Nanobody design against a VapC45 PIN-like protein

The starting design is a 119-residue nanobody that lies across helices and neighboring loops of its target, a VapC45 PIN-like domain-containing protein from Actinomycetes. Every structure and every effect on binding described here is a computed prediction, with no measurement behind it.

Target sequence: MKDAEVRFYFDADILGLAHVVCALRPDCTFPGDKGKKIKRHIRGECIVRETKTPDREWIPIVASRGWVAITRDADIQNHLSLLQLVQEFQLRLVTLTGSDAGTPSRQLGIVIPQWRNIESLVDRHGPLIIAATRTGFRHVDIEKAIEGIRSGRERRRGPRQTSTDPRLF

Starting design: QVQLQESGGGLVQAGGSLRLSCAASERFSEDQINGWYRQAPGKEREFVATIFSNGRTYYADSVKGRFTISRDNAKNTVYLQMNSLKPEDTAVYYCAAYVITDDGAKSYWGQGTQVTVSS

A model of the two together, with the target as the first chain:
């Protein structure tokens, strides 16, 4: 019986998918996972104890453990706080997107065909974001996305408006 | 409870260099992430650099090639070497530690040190 080496973290937004995958794979975990024996491996309890753990708390944890994170976010290029956290903590993130991202069974329909590509990210360095669909596996340009959000806000609101939350950093 | 104390700030001419230090009250853990952030008057706090316990670093584009983050585990200190300084680097610089424990991640911040780059 060997301790499992966790490599992948499934975010709370896709817990239905997480329970299916993590029942079969000892190297995958999710927030609130109490651990499991799978054949000759024991996966321990996940250090992220609660499914409601905010991004600013779980991202540093997952990044420090060197895990590839998997989540669902239909509009990642407009999610400024997540883009910034991924960049700052050098997170490797796969977001399930498109028409197939709505339910656990459809999410599994993305993960199965894309799994070899997702696994290959273990050998890559962050920060990176992949938008994955059943047939697509595409890098998101994080810097361009951040600049696009900031430029759009400046045009709509004028030069004085910025979003600030100094506690985050 | 980790306490962080920045030092090394001051006034410097454009093109000059400064080295910031961030002394930690406790030994660095294997799961700790350290970073430098800065905030200019009237602007949001921005990311400057991070370093992981395995030595991997990442820099904001605005400082890449000019700034270097490093850490000395024996002295419990993180450094930011700032070269080729520009007036736009003028800000209060904060160090941060993200410490991973059994109860999750906790962030700790220093009080900040002023860096002023004159033209």
């Amino acid at each position: 019986m060997k301790d499992a080496e966790v490599r992948f973290y499934f975010d709370a937004d896709i817990l239905g998918l997480a329970h299916v995958v993590c029942a079969l794979r000892p190297d995958c975990t999710f927030p609130g996972d109490k651990g499991k024996k799978i054949k000759r491996h024991i996966r321990g309890e996940c250090i992220v104890r609660e499914t409601k753990t905010p991004d600013r708390e779980w991202i540093p944890i997952v990044a420090s453990r060197g895990w590839v994170a998997i989540t669902r976010d239909a509009d990642i290029q407009n999610h400024l706080s997540l883009l910034q956290l991924v960049q700052e903590f050098q997170l490797r993130l796969v977001t399930l997107t498109g028409s197939d991202a709505g339910t656990p069974s459809r999410q599994l329909g993305i993960v199965i065909p894309q799994w070899r590509n997702i696994e290959s990210l273990v050998d890559r360095h962050g920060p990176l974001i992949i938008a994955a669909t059943r047939t697509g596996f595409r890098h998101v340009d994080i810097e361009k996305a951040i600049e696009g959000i900031r430029s759009g806000r400046e045009r709509r609101r004028g030069p004085r408006q910025t979003s600030t939350d100094p506690r985050l950093f | 409870q980790v306490q962080l104390q920045e030092s090394g700030g001051g006034l410097v001419q454009a093109g000059g260099s400064l080295r910031l230090s961030c002394a930690a009250s406790e030994r660095f853990s294997e799961d700790q992430i350290n970073g430098w952030y800065r905030q200019a008057p009237g602007k949001e706090r921005e990311f400057v650099a991070t370093i992981f316990s395995n030595g991997r670093t990442y820099y904001a584009d605005s400082v890449k090639g000019r700034f270097t983050i490093s850490r000395d585990n024996a002295k419990n200190t993180v450094y930011l070497q700032m070269n080729s300084l520009k007036p736009e680097d003028t800000a209060v610089y904060y160090c941060a530690a993200y410490v991973i424990t059994d109860d999750g991640a906790k962030s700790y911040w220093g009080q900040g040190t002023q860096v002023t780059v004159s033209s």

Residues are numbered sequentially along each chain, not by an antibody scheme. In the binder's CDR1, Asp31 forms a salt bridge with target Arg65, and Ile33 rests against target Pro60, Ser64 and Phe89. In CDR2, Thr50, Phe52, Arg56 and Tyr58 gather around target Gln90. CDR3 sets Tyr98 against target Phe89, and Ile100 and Ala105 against target Ile61. The framework also takes part, with Tyr37 and Phe47 meeting target Glu88. Each trial mutates the best design so far, called the template, and is judged against it.

In trial 1, the variant with Arg56Gln and Ile100Phe is predicted to bind worse than the template. Binder Arg56 normally hydrogen-bonds to target Gln90 and leans on target His125, while Ile100 meets target Ile61. The variant cannot be placed reliably on the target. A phenyl ring may be too bulky at position 100, but the two effects cannot be separated.

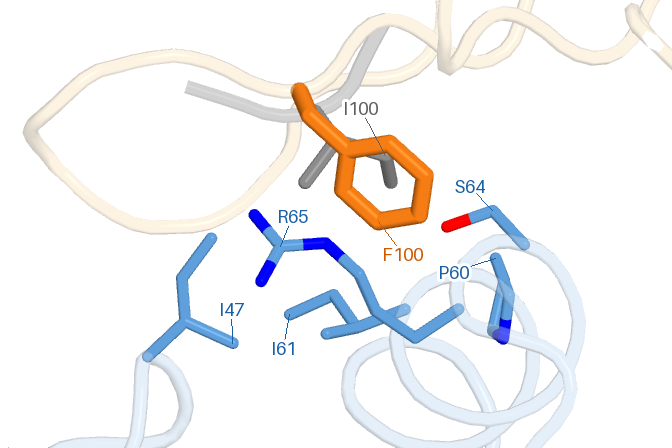
Ile100Phe laid onto the template's pose, with the old side chain gray, the new one orange, and target residues including Ile61 and Ser64 blue. Dashes in these pictures mark polar contacts in a single prediction; a bond that most other predictions lack is treated as absent in the text.

Trial 2 pairs Ile33Arg with Ala105Leu, which together are expected to disfavor complex formation. Both original residues touch the target's largely nonpolar patch of Pro60, Ile61 and Phe89, and the variant finds no convincing fit. Burying a charged arginine there is a plausible cost, though neither mutation is isolated.

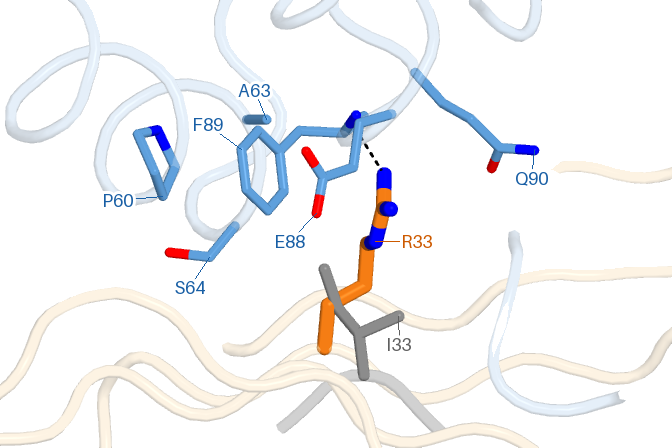
Ile33Arg among target Pro60, Ala63, Ser64 and Phe89.

Carrying Ser107Thr in trial 3, the binder is impaired in predicted binding. This CDR3 serine has no consistent contact with the target, yet adding a methyl group leaves the binder's placement uncertain. The contacts do not explain why.

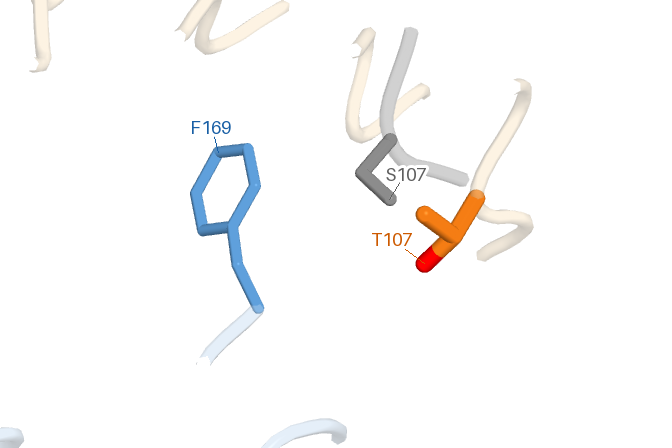
Ser107Thr with target Phe169.

With Asn34Met in place in trial 4, modelled binding falls. Asn34 in CDR1 makes no lasting contact with the target, and the methionine variant yields no dependable complex. Any effect may be indirect, perhaps on the loop that presents binder Asp31 and Ile33.

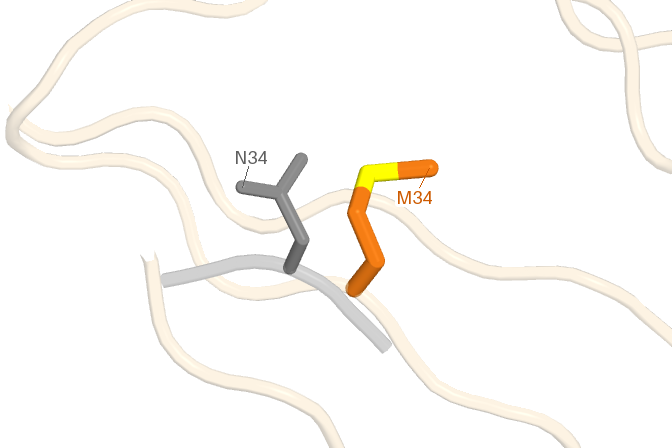
Asn34Met, with no target residue near enough to draw.

Trial 5 gives the binder Arg56Asp and Ala105Leu, and it is predicted to outperform the template. Where alanine reaches only target Ile61, leucine spans Glu57, Pro60 and Ile61. Asp56 gives up the arginine's contacts with target Gln90 and His125, and binder Thr50 loses its hydrogen bond to Gln90. Wider coverage of the helix may outweigh these losses, although the gain belongs to the pair. Both mutations enter the template.

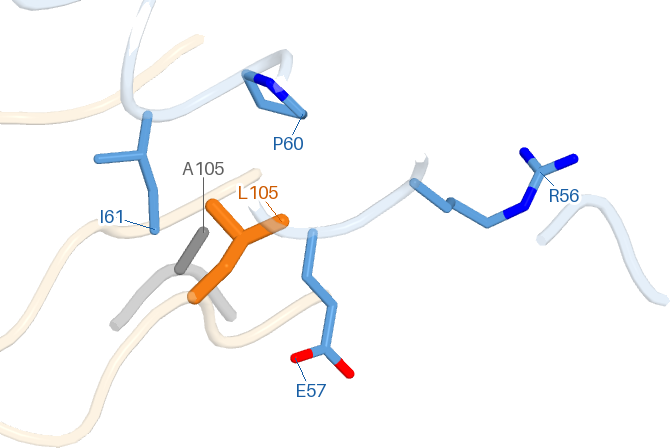
Ala105Leu beside target Glu57, Pro60 and Ile61.

If Tyr98Phe and Gly104Ser are tested together, as trial 6 models them, the variant should come out far behind the template. In CDR3, Tyr98 lies against target Phe89 and Gly104 only grazes target Ile61. No trustworthy arrangement emerges after the change, which could reflect the lost hydroxyl, the loss of glycine's backbone freedom, or both.

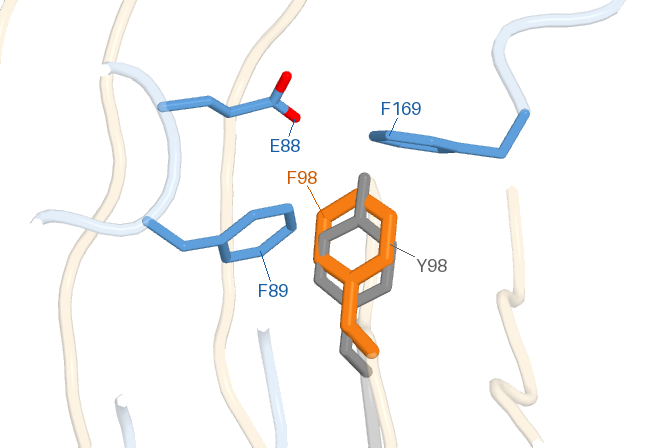
Tyr98Phe laid onto the template's pose, with target Glu88, Phe89 and Phe169.

The Phe52Asn variant of trial 7 is expected to bind the target far better. Phenylalanine presses against target Ala63, Ser64 and Phe89, whereas asparagine just brushes Phe89 and Gln90. The gains appear nearby: binder Thr50 recovers its hydrogen bond to target Gln90, and binder Asp56 now bonds to target His125 and, through its backbone, to Gln90. Removing the large nonpolar ring may let CDR2 settle against these polar partners. Asn52 is carried forward.

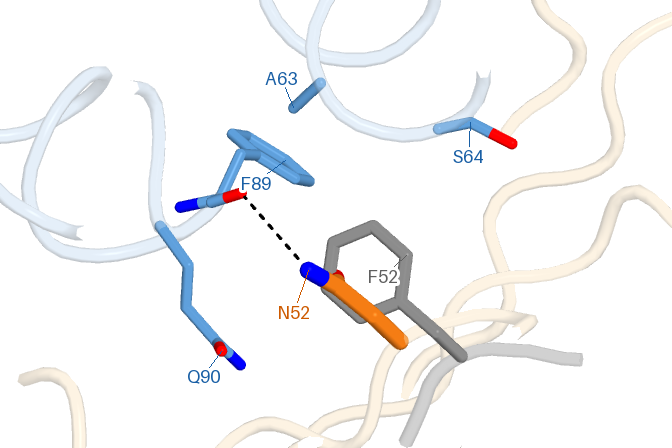
Phe52Asn with target Ala63, Ser64, Phe89 and Gln90.

In trial 8, Tyr98Phe alone is predicted to strongly disfavor complex formation. Phenylalanine keeps the ring that meets target Phe89, yet the binder no longer has a well-defined position. The hydroxyl therefore seems important, although it makes no identified hydrogen bond to the target. Its removal could by itself account for trial 6.

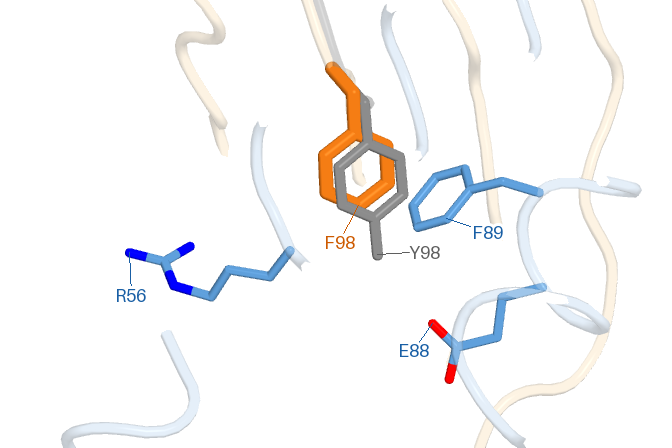
Tyr98Phe with target Arg56, Glu88 and Phe89.

Carrying Ile33Val and Tyr58Asn in trial 9, the binder is greatly impaired in computed binding. In the template, Ile33 contacts target Pro60 and Phe89, and Tyr58 spreads over target Gln87, Gln90 and Pro127. The variant has no credible fit. Both replacements are smaller and may leave gaps, but their shares of the loss are unknown.

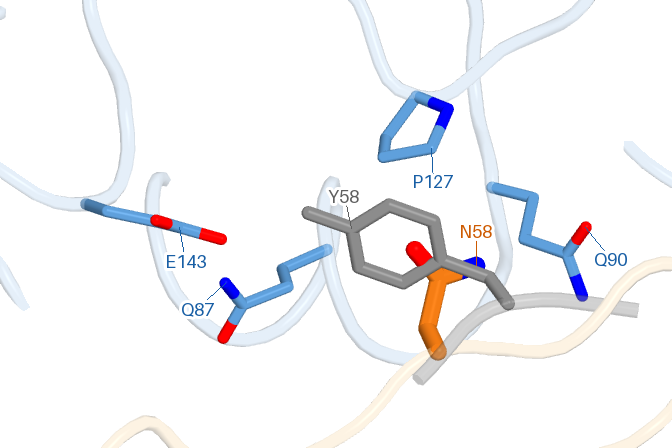
Tyr58Asn near target Gln87, Gln90 and Pro127.

With Thr101Ile in place in trial 10, predicted binding falls sharply. Either side chain at this CDR3 position only skims target Ile47, but the binder shifts. Its Ile100 gains contact with Ile47, while its Asp31 loses the salt bridge to target Arg65, its Leu105 leaves target Glu57, and its Asp61 leaves target Glu143. A peripheral mutation thus appears able to disturb contacts across the interface.

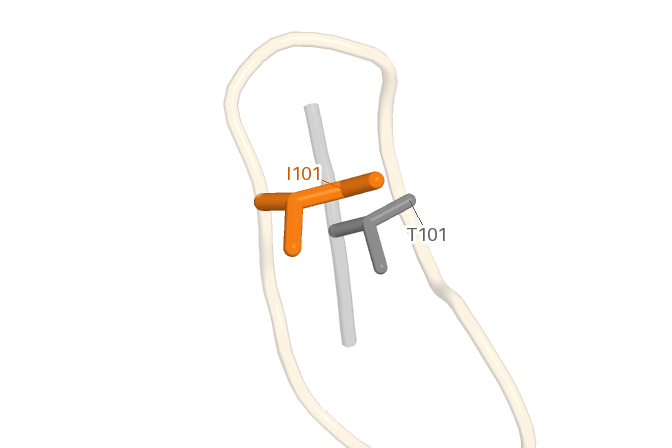
Thr101Ile, with no target residue near enough to draw.

Trial 11 gives the binder Asn52His, and it is expected to outperform the template in binding. In place of asparagine's faint contacts, histidine rests against target Ala63 and Gln90 and hydrogen-bonds to the backbone of target Phe89. Binder Ile33 also gains contact with target Ser64, and binder Tyr58 gains a hydrogen bond to target Gln87. A compact polar ring seems to combine packing with hydrogen bonding that phenylalanine cannot offer. His52 joins the template.

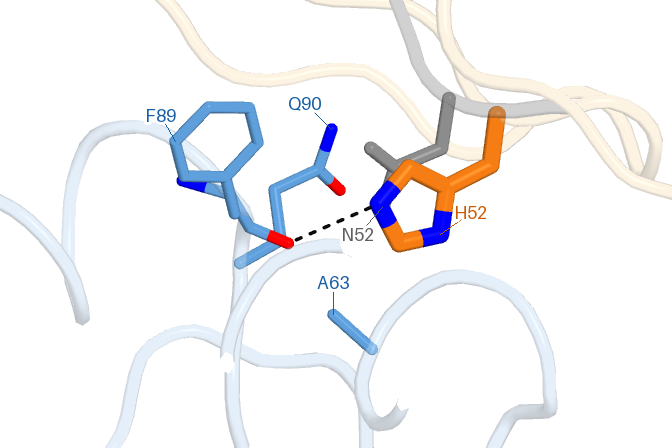
Asn52His with target Ala63, Phe89 and Gln90.

Trial 12 combines Gln32Gly with Tyr58Asp, and the prediction puts it far behind the template. Gln32 in CDR1 scarcely reaches target Ser64, whereas Tyr58 bonds to target Gln87 and covers Gln87, Gln90 and Pro127. The variant's position is unresolved. Glycine may loosen CDR1, and aspartate replaces a broad ring with a negative charge in the vicinity of target Glu143, so either could contribute.

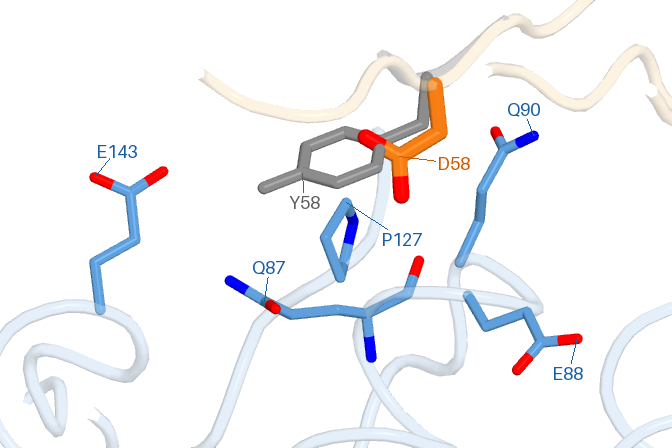
Tyr58Asp near target Gln87, Gln90, Pro127 and Glu143.

The Tyr58Ile variant of trial 13 is predicted to bind far worse. It gives no reliable complex, and here the change at position 58 stands alone. Hydrophobicity is apparently not enough, since isoleucine offers neither tyrosine's flat surface for target Gln90 and Pro127 nor a hydroxyl for target Gln87.

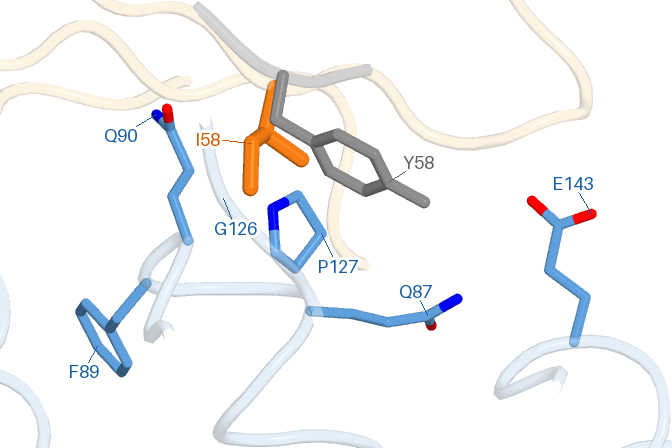
Tyr58Ile near target Gln87, Gln90 and Pro127.

In trial 14, Asp31Leu is expected to weigh heavily against complex formation. Leucine cannot form the aspartate's salt bridge with target Arg65, and no clear binding arrangement remains. This suggests that the charge pair helps anchor CDR1, consistent with its loss in trial 10.

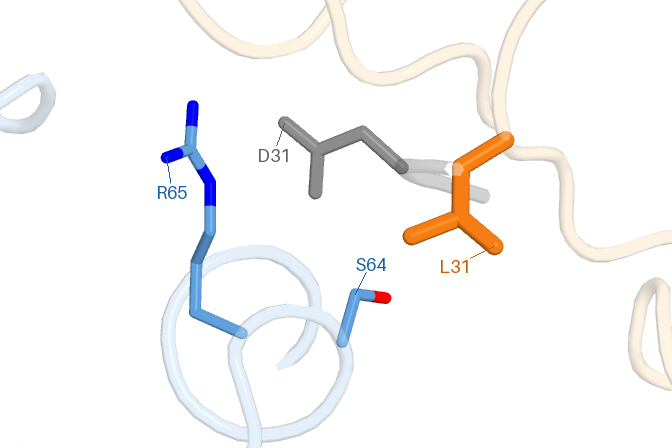
Asp31Leu with target Ser64 and Arg65.

Carrying Ile100Val and Ser107Thr in trial 15, the binder is greatly improved in predicted binding. Valine keeps isoleucine's contact with target Ile61 but drops the one with target Ser64, and position 107 still has no regular target partner. Binder Ile33 trades target Pro60 for Ala63. A shorter side chain at 100 may let the binder sit better on the helix, but these small changes do not clearly explain so large a gain. Ser107Thr alone is unfavorable in trial 3, but on a different template, so valine cannot take sole credit. Both mutations are kept.

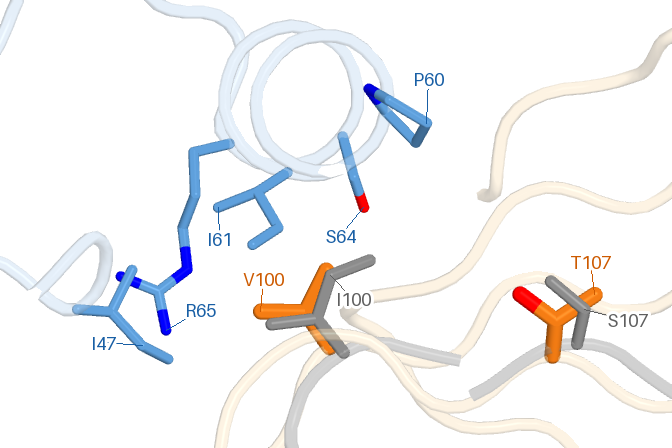
Ile100Val and Ser107Thr, with target residues including Pro60, Ile61 and Ser64.

With Ile51Val in place in trial 16, modelled binding stays about level. Both side chains at this CDR2 position make only glancing contact with target Gln90, so the missing carbon probably matters little. The template keeps Ile51.

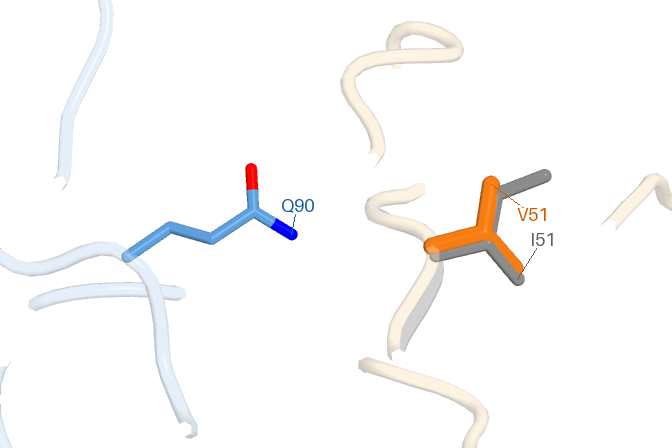
Ile51Val beside target Gln90.

The best design is that of trial 15, which differs from the start by Phe52His, Arg56Asp, Ile100Val, Ala105Leu and Ser107Thr. It is predicted to bind far better than the starting design, and its interface is modelled with confidence.

Final design: QVQLQESGGGLVQAGGSLRLSCAASERFSEDQINGWYRQAPGKEREFVATIHSNGDTYYADSVKGRFTISRDNAKNTVYLQMNSLKPEDTAVYYCAAYVVTDDGLKTYWGQGTQVTVSS

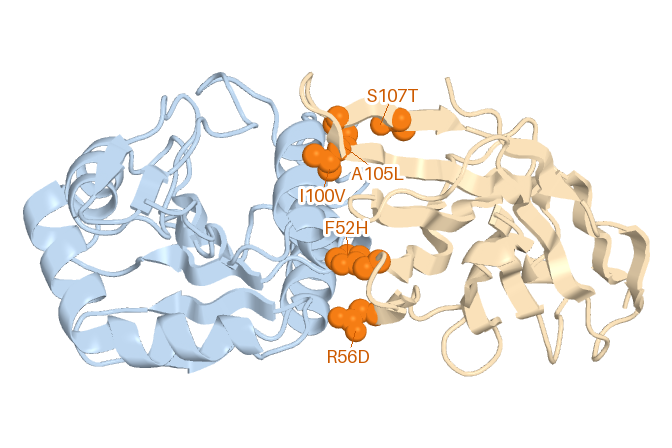
The final complex, with the target pale blue, the binder pale orange, and side chains that differ from the start as orange spheres.

Around target Gln87 to Gln90, the predictions favor side chains that can both pack and hydrogen-bond. The binder supplies Tyr37 and Thr50 at target Glu88, His52 at the Phe89 backbone, Tyr58 across Gln87, Gln90 and Pro127, and Asp56 at Gln90 and His125. Along the target helix from Glu57 to Ser64, they favor aliphatic side chains, namely binder Ile33, Val100 and Leu105, though none of these is varied alone. They also favor an acidic residue at binder position 31 facing target Arg65, and a tyrosine at 98, hydroxyl included, against target Phe89.

The predictions argue against phenylalanine at binder positions 52 and 98, replacing Tyr58 with a smaller nonaromatic residue, and making position 31 nonpolar. With less certainty, they disfavor arginine at 33 and a large ring at 100. They also caution against methionine at 34 and isoleucine at 101, positions that matter despite having little contact with the target.